A binder for this plant PB1 domain-containing protein, from Mesangiospermae, faces a mixed chemical problem. The site is built from strands and loops in which hydrophobic side chains lie among charged groups and exposed backbone. Covering the greasy parts also strips water from their polar neighbors, which then need new partners.

Target sequence: MAGNKIIAICQLGGEFETGEDGSLSYKGGDAHAIDVDDQMKFNDFKTEVAEMFNCSFNTVSLKYFLPGNKKTLITISNDKDLQRMIKFNRDSVTTDVFVILEEIVERDVSNMPASR

The starting design is a helical minibinder of 94 residues: SNYTAEEAFELEIIEINLAALAVAIRRLRQISSPAERRAAFEEHVRKARGAKREIERVGPDNPDAIRAYRTALRLLRHYALDDEERRLVREVEN

Modelled complex:
């Protein structure tokens, strides 16, 4: 059995541009490579992304293109999503993972308990 | 949802690009050259204007896209350094 391992090329700070056929290309930004295997947990992966880009764990949203279909972005939100990304990309050495920083809206909730 | 699958996808891309714009606006404070900072500020204003037009075309009632756009405008107002930059932001708001 081939090891289920890929290299995630994580990218932040660029922009998507839509082509005539509706496909996306990503321009600009910074990139960091993270090894991902079938033992990695999503929260550990997201933590490594947050550390590499020096951003808050809670602001990170992660997406990748479905292989062979540049019109479909898939969100990675849990362990199953992460392992599914590895499975979709097992014939590749690398896959691009797009890091989206969700702005924490100014809500002034300093007195509210938060479990995270 | 009241949007077709194509419209929903376009709105998602608009939101993602507005999130990237918000990051870029916050990074204005890291640009030491005043001329480079000003050029970046003007570019960010142009991008906000483009996003507004795309929201109006695709889904003017979409609360998430509107919220992302308003966040970018709030950041532009916050980082504007002079009356000309404030004027540029007001032109987009109108």
């Amino acid at each position: 059995m081939a090891g289920n391992k890929i290299i995630a090329i994580c990218q932040l700070g660029g922009e998507f541009e839509t082509g005539e056929d509706g496909s996306l290309s990503y321009k600009g930004g910074d990139a960091h490579a993270i090894d991902v295997d079938d033992q990695m947990k999503f929260n550990d992966f997201k933590t490594e992304v947050a550390e590499m880009f020096n951003c808050s764990f809670n602001t990170v949203s992660l997406k990748y293109f479905l292989p062979g279909n540049k019109k479909t972005l898939i969100t990675i939100s849990n362990d199953k999503d992460l392992q599914r990304m590895i499975k979709f990309n097992r014939d590749s050495v690398t896959t691009d993972v797009f890091v989206i920083l969700e702005e924490i809206v100014e809500r002034d909730v300093s007195n509210m308990p938060a479990s995270r | 949802s009241n949007y077709t699958a194509e419209e929903a996808f376009e709105l998602e891309i608009i939101e993602i690009n507005l999130a990237a714009l918000a990051v870029a606006i916050r990074r204005l404070r890291q640009i030491s050259s005043p001329a480079e900072r000003r050029a970046a500020f003007e570019e960010h204003v142009r991008k906000a204007r483009g996003a507004k037009r795309e929201i109006e075309r695709v889904g003017p009632d979409n609360p998430d896209a509107i919220r992302a756009y308003r966040t970018a405008l709030r950041l532009l107002r916050h980082y504007a350094l002079d009356d000309e930059e404030r004027r540029l932001v007001r032109e987009v708001e109108n």

All structures here are computed, and each verdict on binding is a prediction drawn from the modeled interface, with nothing measured. Each mutant is built on and compared with the baseline, meaning the best design so far, and substitutions are always in the binder.

## Mutant 1: Phe9 and Arg27

The pair p.Phe9Trp + p.Arg27Ser alters helix 1, where Phe9 rests against target Leu24 and Lys71, and Arg27 grazes target Leu12 and Asp30. The mutant ranks far worse. It cannot be placed reliably on the target, so there are no new contacts to interpret. The larger indole may fit poorly, but its effect cannot be separated from the loss of arginine.

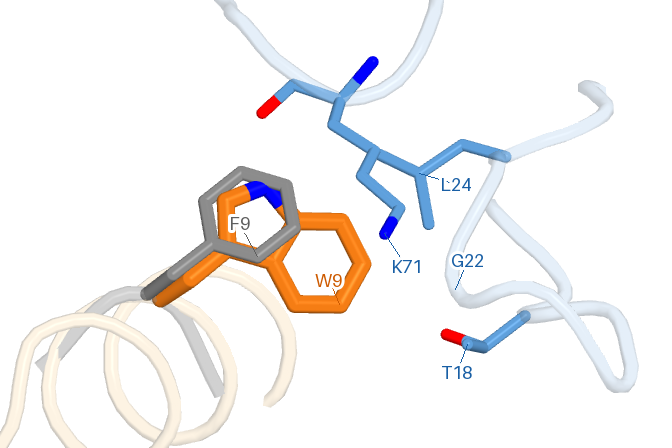
The p.Phe9Trp substitution is overlaid on the baseline pose near target Thr18, Gly22, Leu24 and Lys71, with the old side chain gray, the new one orange and target residues blue. Dashes in these pictures mark polar contacts in a single prediction; only those that persist from model to model count as bonds in the text.

## Mutant 2: Arg27 and Lys47

In p.Arg27Val + p.Lys47Asn, the lightly engaged Arg27 changes along with Lys47 of helix 2, which forms a salt bridge with target Glu15. This also ranks far worse, and no trustworthy pose emerges. Removing two positive charges near target carboxylates is a plausible cause.

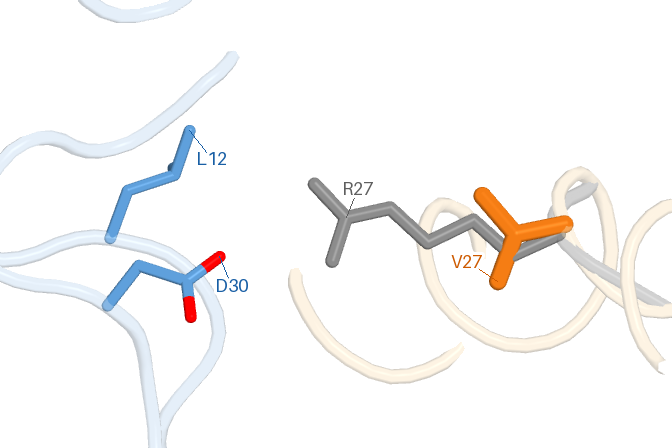
Here p.Arg27Val is superimposed on the baseline pose beside target Leu12 and Asp30.

## Mutant 3: Phe9 and Arg26

With p.Phe9Tyr + p.Arg26Asn, the ring touching target Leu24 and Lys71 gains a hydroxyl, and a helix 1 arginine with no regular partner is replaced. The result ranks far worse. Its placement is uncertain, so the cost of burying that hydroxyl is only a possible explanation.

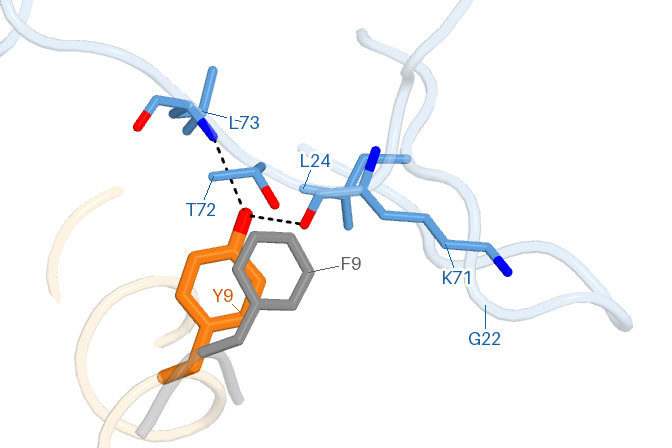
The p.Phe9Tyr site appears with target Gly22, Leu24, Lys71, Thr72 and Leu73.

## Mutant 4: Arg27 and Thr71

Two glancing contacts change in p.Arg27His + p.Thr71Asn: Arg27 with target Leu12 and Asp30, and Thr71 of helix 3 with target Glu103. Together they rank far worse, without a dependable pose. Histidine is shorter than arginine and mostly neutral, so it may be a poorer neighbor for the aspartate.

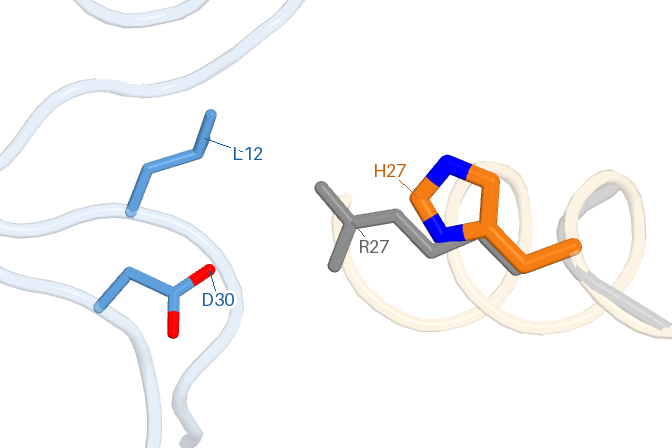
Target Leu12 and Asp30 are shown with p.Arg27His, laid onto the baseline pose.

## Mutant 5: Arg26 and Arg27

Adjacent arginines are replaced in p.Arg26His + p.Arg27Lys, and of these only Arg27 brushes the target. The mutant ranks far worse, leaving the starting design as the baseline. No reliable complex is available to explain why, but keeping a positive charge at position 27 is not enough in this pair.

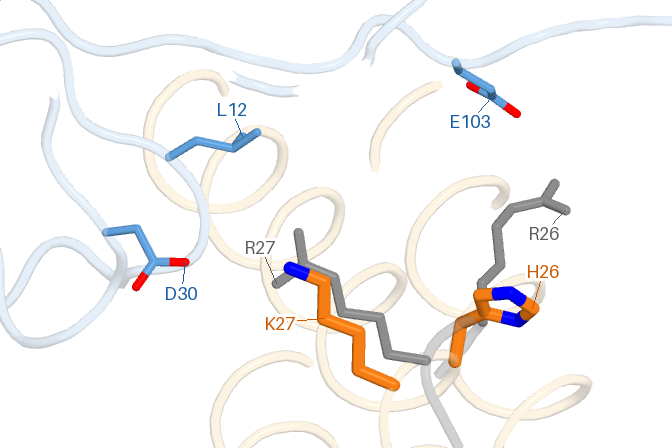
The pair p.Arg26His + p.Arg27Lys is drawn with target Leu12, Asp30 and Glu103.

## Mutant 6: Ala24 and Thr71

The combination p.Ala24Arg + p.Thr71Asn changes a helix 1 alanine with no lasting contact and the threonine that skims target Glu103. It ranks far better, and both substitutions enter the baseline.

Arg24 hydrogen bonds to the backbone of target Gly13 and Gly14 and forms a salt bridge with target Glu15, while Asn71 settles against Glu103. Glycines leave their backbone accessible, and arginine has the reach and the donors to engage carbonyls and a carboxylate at once. That network is the likely source of the gain, although neither substitution is tested alone.

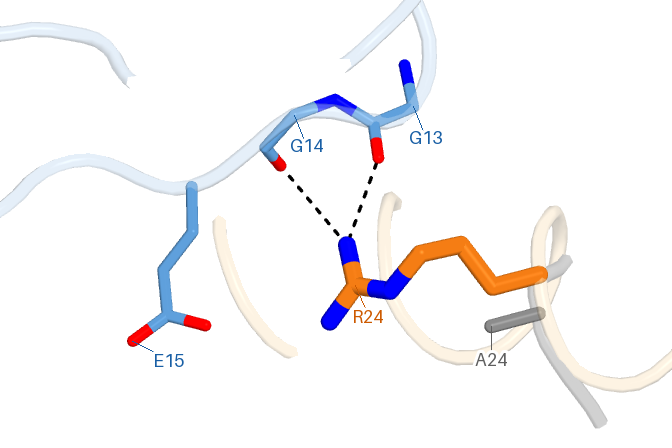
The p.Ala24Arg substitution is shown beside target Gly13, Gly14 and Glu15.

## Mutant 7: Ala20 and Asp64

Next comes p.Ala20Gly + p.Asp64Arg. In the baseline, Ala20 of helix 1 lies against target Gly13, while Asp64 of helix 3 has no consistent partner. The mutant ranks better, and both changes are carried forward.

Gly20 only grazes target Gly13 and Gly14, and Arg64 makes a salt bridge with target Glu102. Reversing the charge near this acidic stretch probably helps. Glycine may also give the target loop room, though it usually costs helix stability.

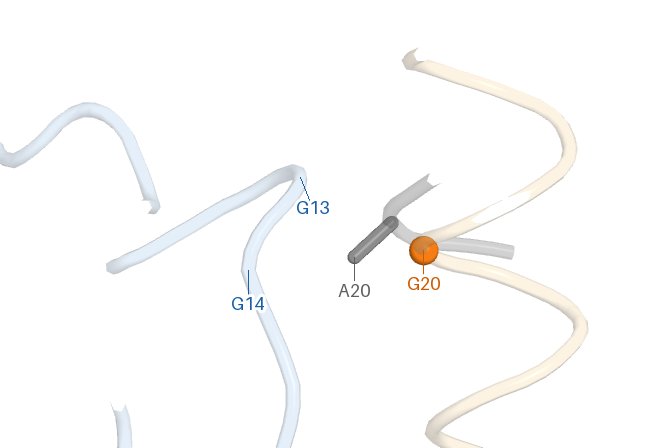
Target Gly13 and Gly14 accompany p.Ala20Gly in this view.

## Mutant 8: Ile13 and Asn71

In p.Ile13Tyr + p.Asn71Ile, the helix 1 isoleucine starts out against target Phe16 and Leu24, whereas Asn71 no longer holds a steady contact in this baseline. The pair ranks far worse. Tyr13 keeps both neighbors and Ile71 brushes target Glu103, but binder Phe9 loses target Leu24 and Leu73. The bulky ring seems to crowd Phe9, one helical turn away.

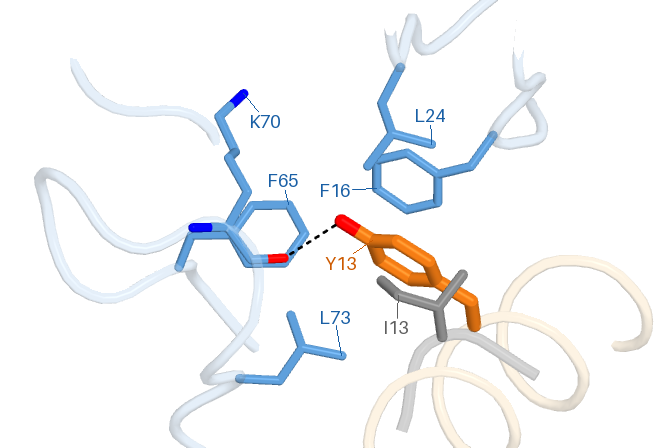
The p.Ile13Tyr site is drawn among target Phe16, Leu24, Phe65, Lys70 and Leu73.

## Mutant 9: Ile16 and Lys47

The substitutions p.Ile16Ser + p.Lys47Tyr replace a helix 1 residue nestled against target Phe16 and Ile100, and the lysine paired with target Glu15. This ranks far worse than the baseline.

Ser16 reaches only Phe16, and Tyr47 touches and hydrogen bonds to Glu15 without offering a charge. Binder Arg24 loses its salt bridge too, while binder Phe9 and Glu12 lose target Phe65 and Leu73, respectively. Thinner hydrophobic packing and lost charge pairing probably both contribute.

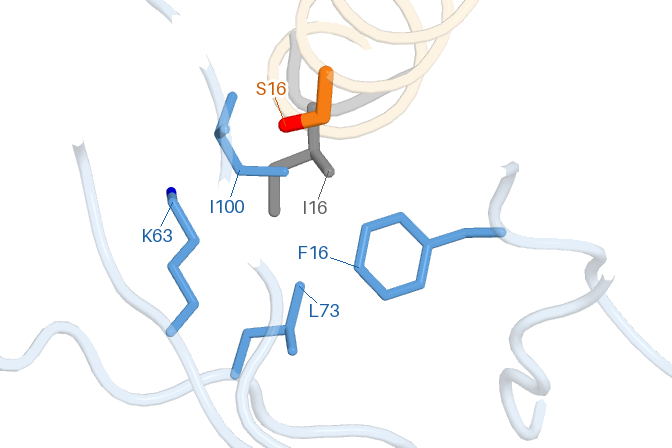
Here p.Ile16Ser appears with target Phe16, Lys63, Leu73 and Ile100.

## Mutant 10: Glu6 and Arg24

With p.Glu6Trp + p.Arg24Val, an unengaged glutamate early in helix 1 changes alongside the arginine holding target Gly13, Gly14 and Glu15. The ranking is far worse. Val24 makes no lasting contact, and Trp6 merely skims target Gly22. Binder Phe9, Glu12 and Lys47 each lose some packing as well, suggesting that Arg24 helps seat the wider interface.

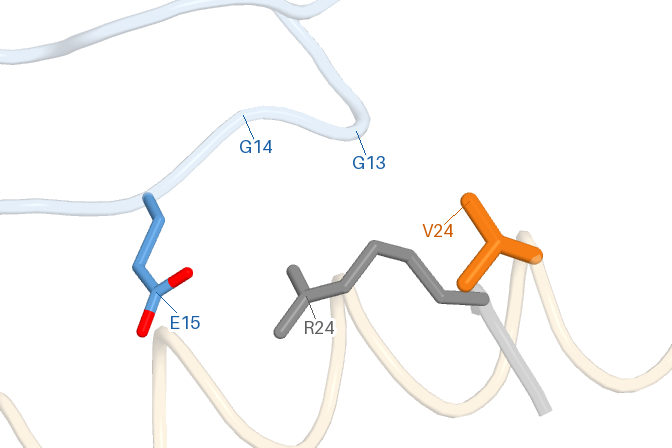
The p.Arg24Val substitution is pictured with target Gly13, Gly14 and Glu15.

## Mutant 11: Phe9 and Ile13

Both side chains shrink in p.Phe9Leu + p.Ile13Val. Phe9 now contacts target Leu24, Phe65, Lys71 and Leu73, and Ile13 contacts target Phe16 and Leu24. The mutant ranks about the same and is not kept. The pose shifts, leaving Leu9 on Lys71 and Leu73, and Val13 on Phe16. The binder can apparently resettle around smaller hydrophobic residues here.

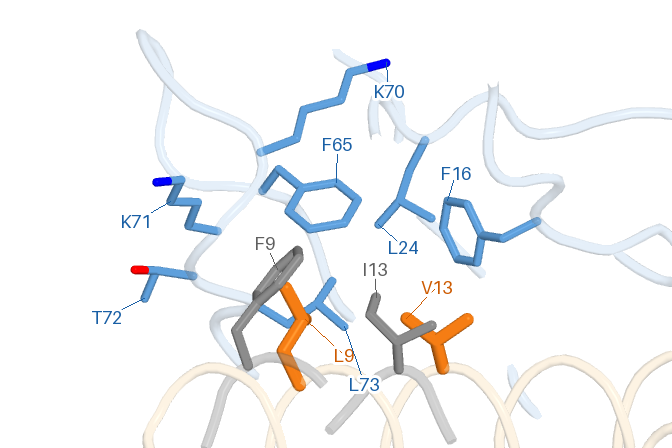
The pair p.Phe9Leu + p.Ile13Val is shown with target residues including Phe16, Leu24, Phe65, Lys71 and Leu73.

## Mutant 12: Ile13 and Leu75

The pair p.Ile13Phe + p.Leu75Ile changes the isoleucine on target Phe16 and Leu24, plus a helix 3 leucine without a regular target contact. It ranks far worse. Ile75 stays unengaged, while Phe13 adds target Phe65 and Leu73 to its neighbors and binder Phe9 loses Leu73. As with tyrosine, a ring at position 13 may compete with Phe9 for the same surface.

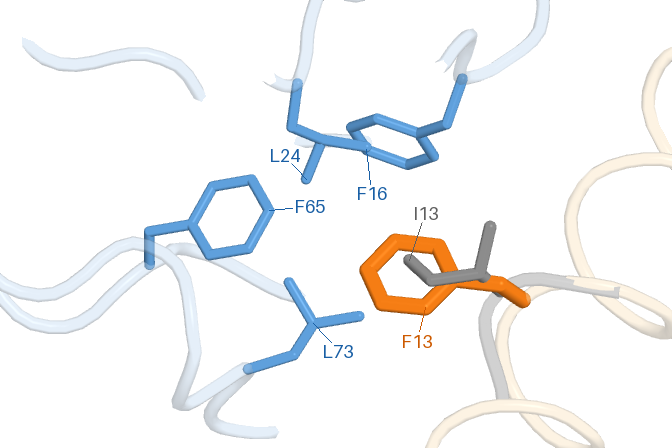
Target Phe16, Leu24, Phe65 and Leu73 are drawn around p.Ile13Phe.

## Mutant 13: Glu12 and Arg74

In p.Glu12Val + p.Arg74Ala, the helix 1 glutamate initially pairs with target Lys63 and touches target Leu73, while the helix 3 arginine has no steady partner. This one ranks worse.

Val12 touches both target residues but cannot form the salt bridge, and Ala74 grazes target Glu106. Binder Ala19 gains contact with target Ile100, while binder Lys47 loses its packing against target Glu15. Nonpolar contact seems an incomplete replacement for the charge pair.

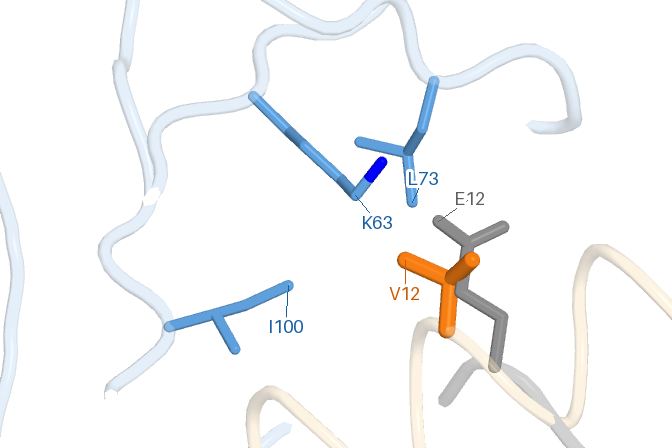
The p.Glu12Val site appears beside target Lys63, Leu73 and Ile100.

## Mutant 14: Arg26 and Arg53

Neither arginine in p.Arg26Gln + p.Arg53Glu, on helices 1 and 2 respectively, touches the target consistently. The ranking is essentially unchanged, and the baseline stays. The new residues find no partners either, which probably explains why even a charge reversal is tolerated.

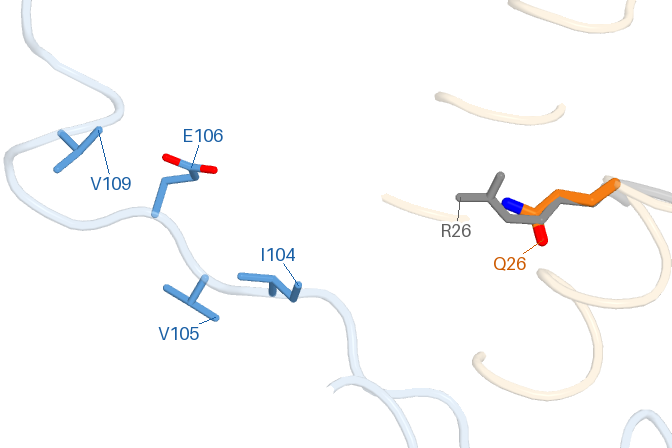
Here p.Arg26Gln is drawn with target Ile104, Val105, Glu106 and Val109.

## Mutant 15: Arg24 and Leu75

The substitutions p.Arg24Met + p.Leu75Pro replace the arginine bonded to target Gly13, Gly14 and Glu15, and the unengaged helix 3 leucine. The mutant ranks far worse.

Met24 leans on Gly13 without the polar bonds, and Pro75 has no stable target contact. The pose shifts, and binder Phe9 loses target Phe65, Lys71 and Leu73. Length alone seems insufficient at position 24, though proline may also disrupt helix 3.

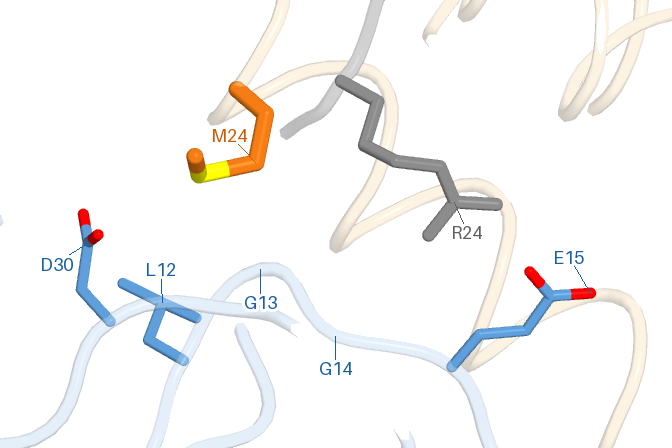
The p.Arg24Met substitution is shown among target Leu12, Gly13, Gly14, Glu15 and Asp30.

## Mutant 16: Arg26 and Ser32

With p.Arg26Gln + p.Ser32Asp, the changes fall in helix 1 and the following loop, at residues lacking persistent target contacts. The result ranks about level with the baseline and is not adopted. Gln26 and Asp32 remain unengaged, so the interface presumably feels little difference.

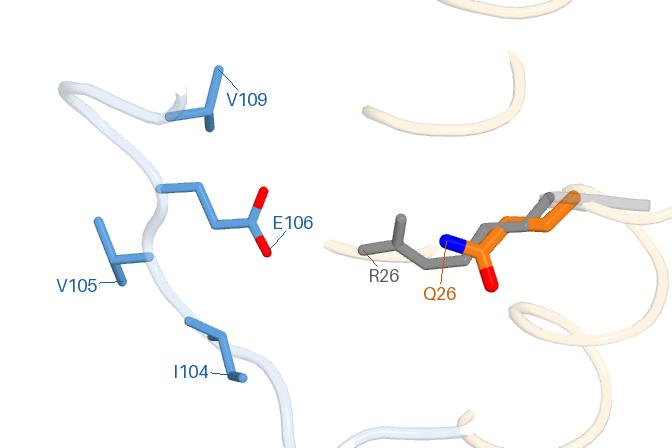
Target Ile104, Val105, Glu106 and Val109 appear with p.Arg26Gln.

## Mutant 17: Arg26 and Glu42

In p.Arg26Asn + p.Glu42Leu, Arg26 changes with a helix 2 glutamate that likewise has no regular target partner. The rank hardly moves, and the baseline is retained. Neither replacement gains a contact. Tolerance of Asn26 here points toward Tyr9 as the trouble in mutant 3, although the backgrounds differ.

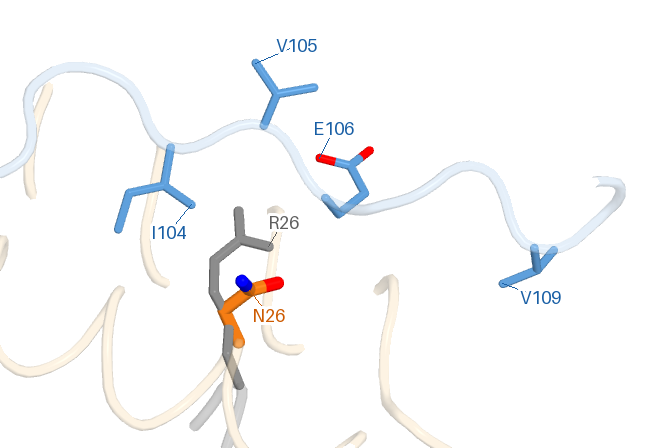
The p.Arg26Asn site is pictured with target Ile104, Val105, Glu106 and Val109.

## Mutant 18: Asn17 and Arg24

The pair p.Asn17Trp + p.Arg24Glu alters two polar residues of helix 1. Asn17 lies against target Glu15 and Phe16 and hydrogen bonds to the latter's backbone, while Arg24 holds target Gly13, Gly14 and Glu15. The mutant ranks far worse and cannot be positioned with confidence. Glu24 may repel the target glutamate, and tryptophan may be too bulky to replace the asparagine.

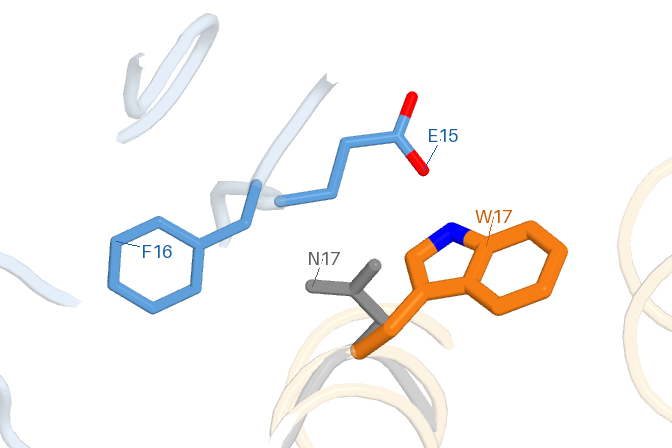
The p.Asn17Trp substitution is overlaid on the baseline pose beside target Glu15 and Phe16.

## What the target asks for

The best design overall is mutant 7, carrying p.Ala20Gly + p.Ala24Arg + p.Asp64Arg + p.Thr71Asn. It ranks far better than the start, and its interface is predicted with confidence.

Final sequence: SNYTAEEAFELEIIEINLAGLAVRIRRLRQISSPAERRAAFEEHVRKARGAKREIERVGPDNPRAIRAYRNALRLLRHYALDDEERRLVREVEN

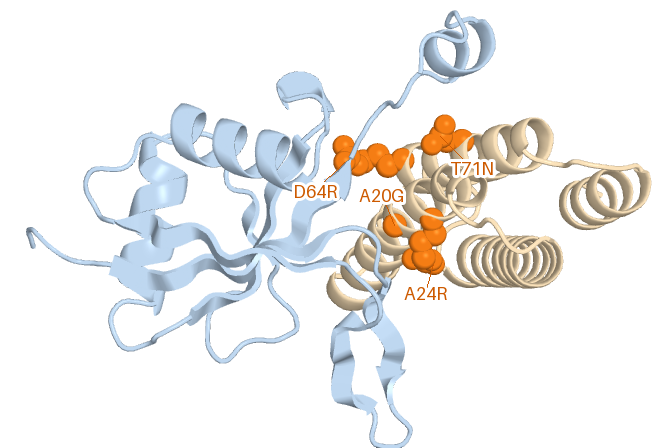
The final complex shows the target in pale blue and the binder in pale orange, with side chains that differ from the start as orange spheres.

The predictions favor an interface carried mainly by helix 1. Binder Phe9, Ile13 and Ile16 cover the hydrophobic surface of target Phe16, Leu24, Phe65, Leu73 and Ile100, while binder Val23 meets target Leu12, Gly13 and Leu101. Moderately sized nonpolar side chains suit this face, and leucine at 9 with valine at 13 is tolerated.

Around it, the models favor arginine at binder position 24 for the target's glycine loop and Glu15, and a compact hydrogen-bonding residue at 17. Complementary charges complete the rim, with binder Glu12, Arg27, Lys47 and Arg64 meeting target Lys63, Asp30, Glu15 and Glu102, respectively. Binder Glu15 remains close to target Glu102, a possible repulsion that no mutant tests. Binder positions 26, 32, 42 and 53 appear permissive in this design.

Because all substitutions come in pairs, single-position rules are inferences. With that limit, the predictions argue against rings larger than phenylalanine at 9, aromatics at 13, a small polar residue at 16, proline within helix 3, and removal of the paired charges, especially Arg24.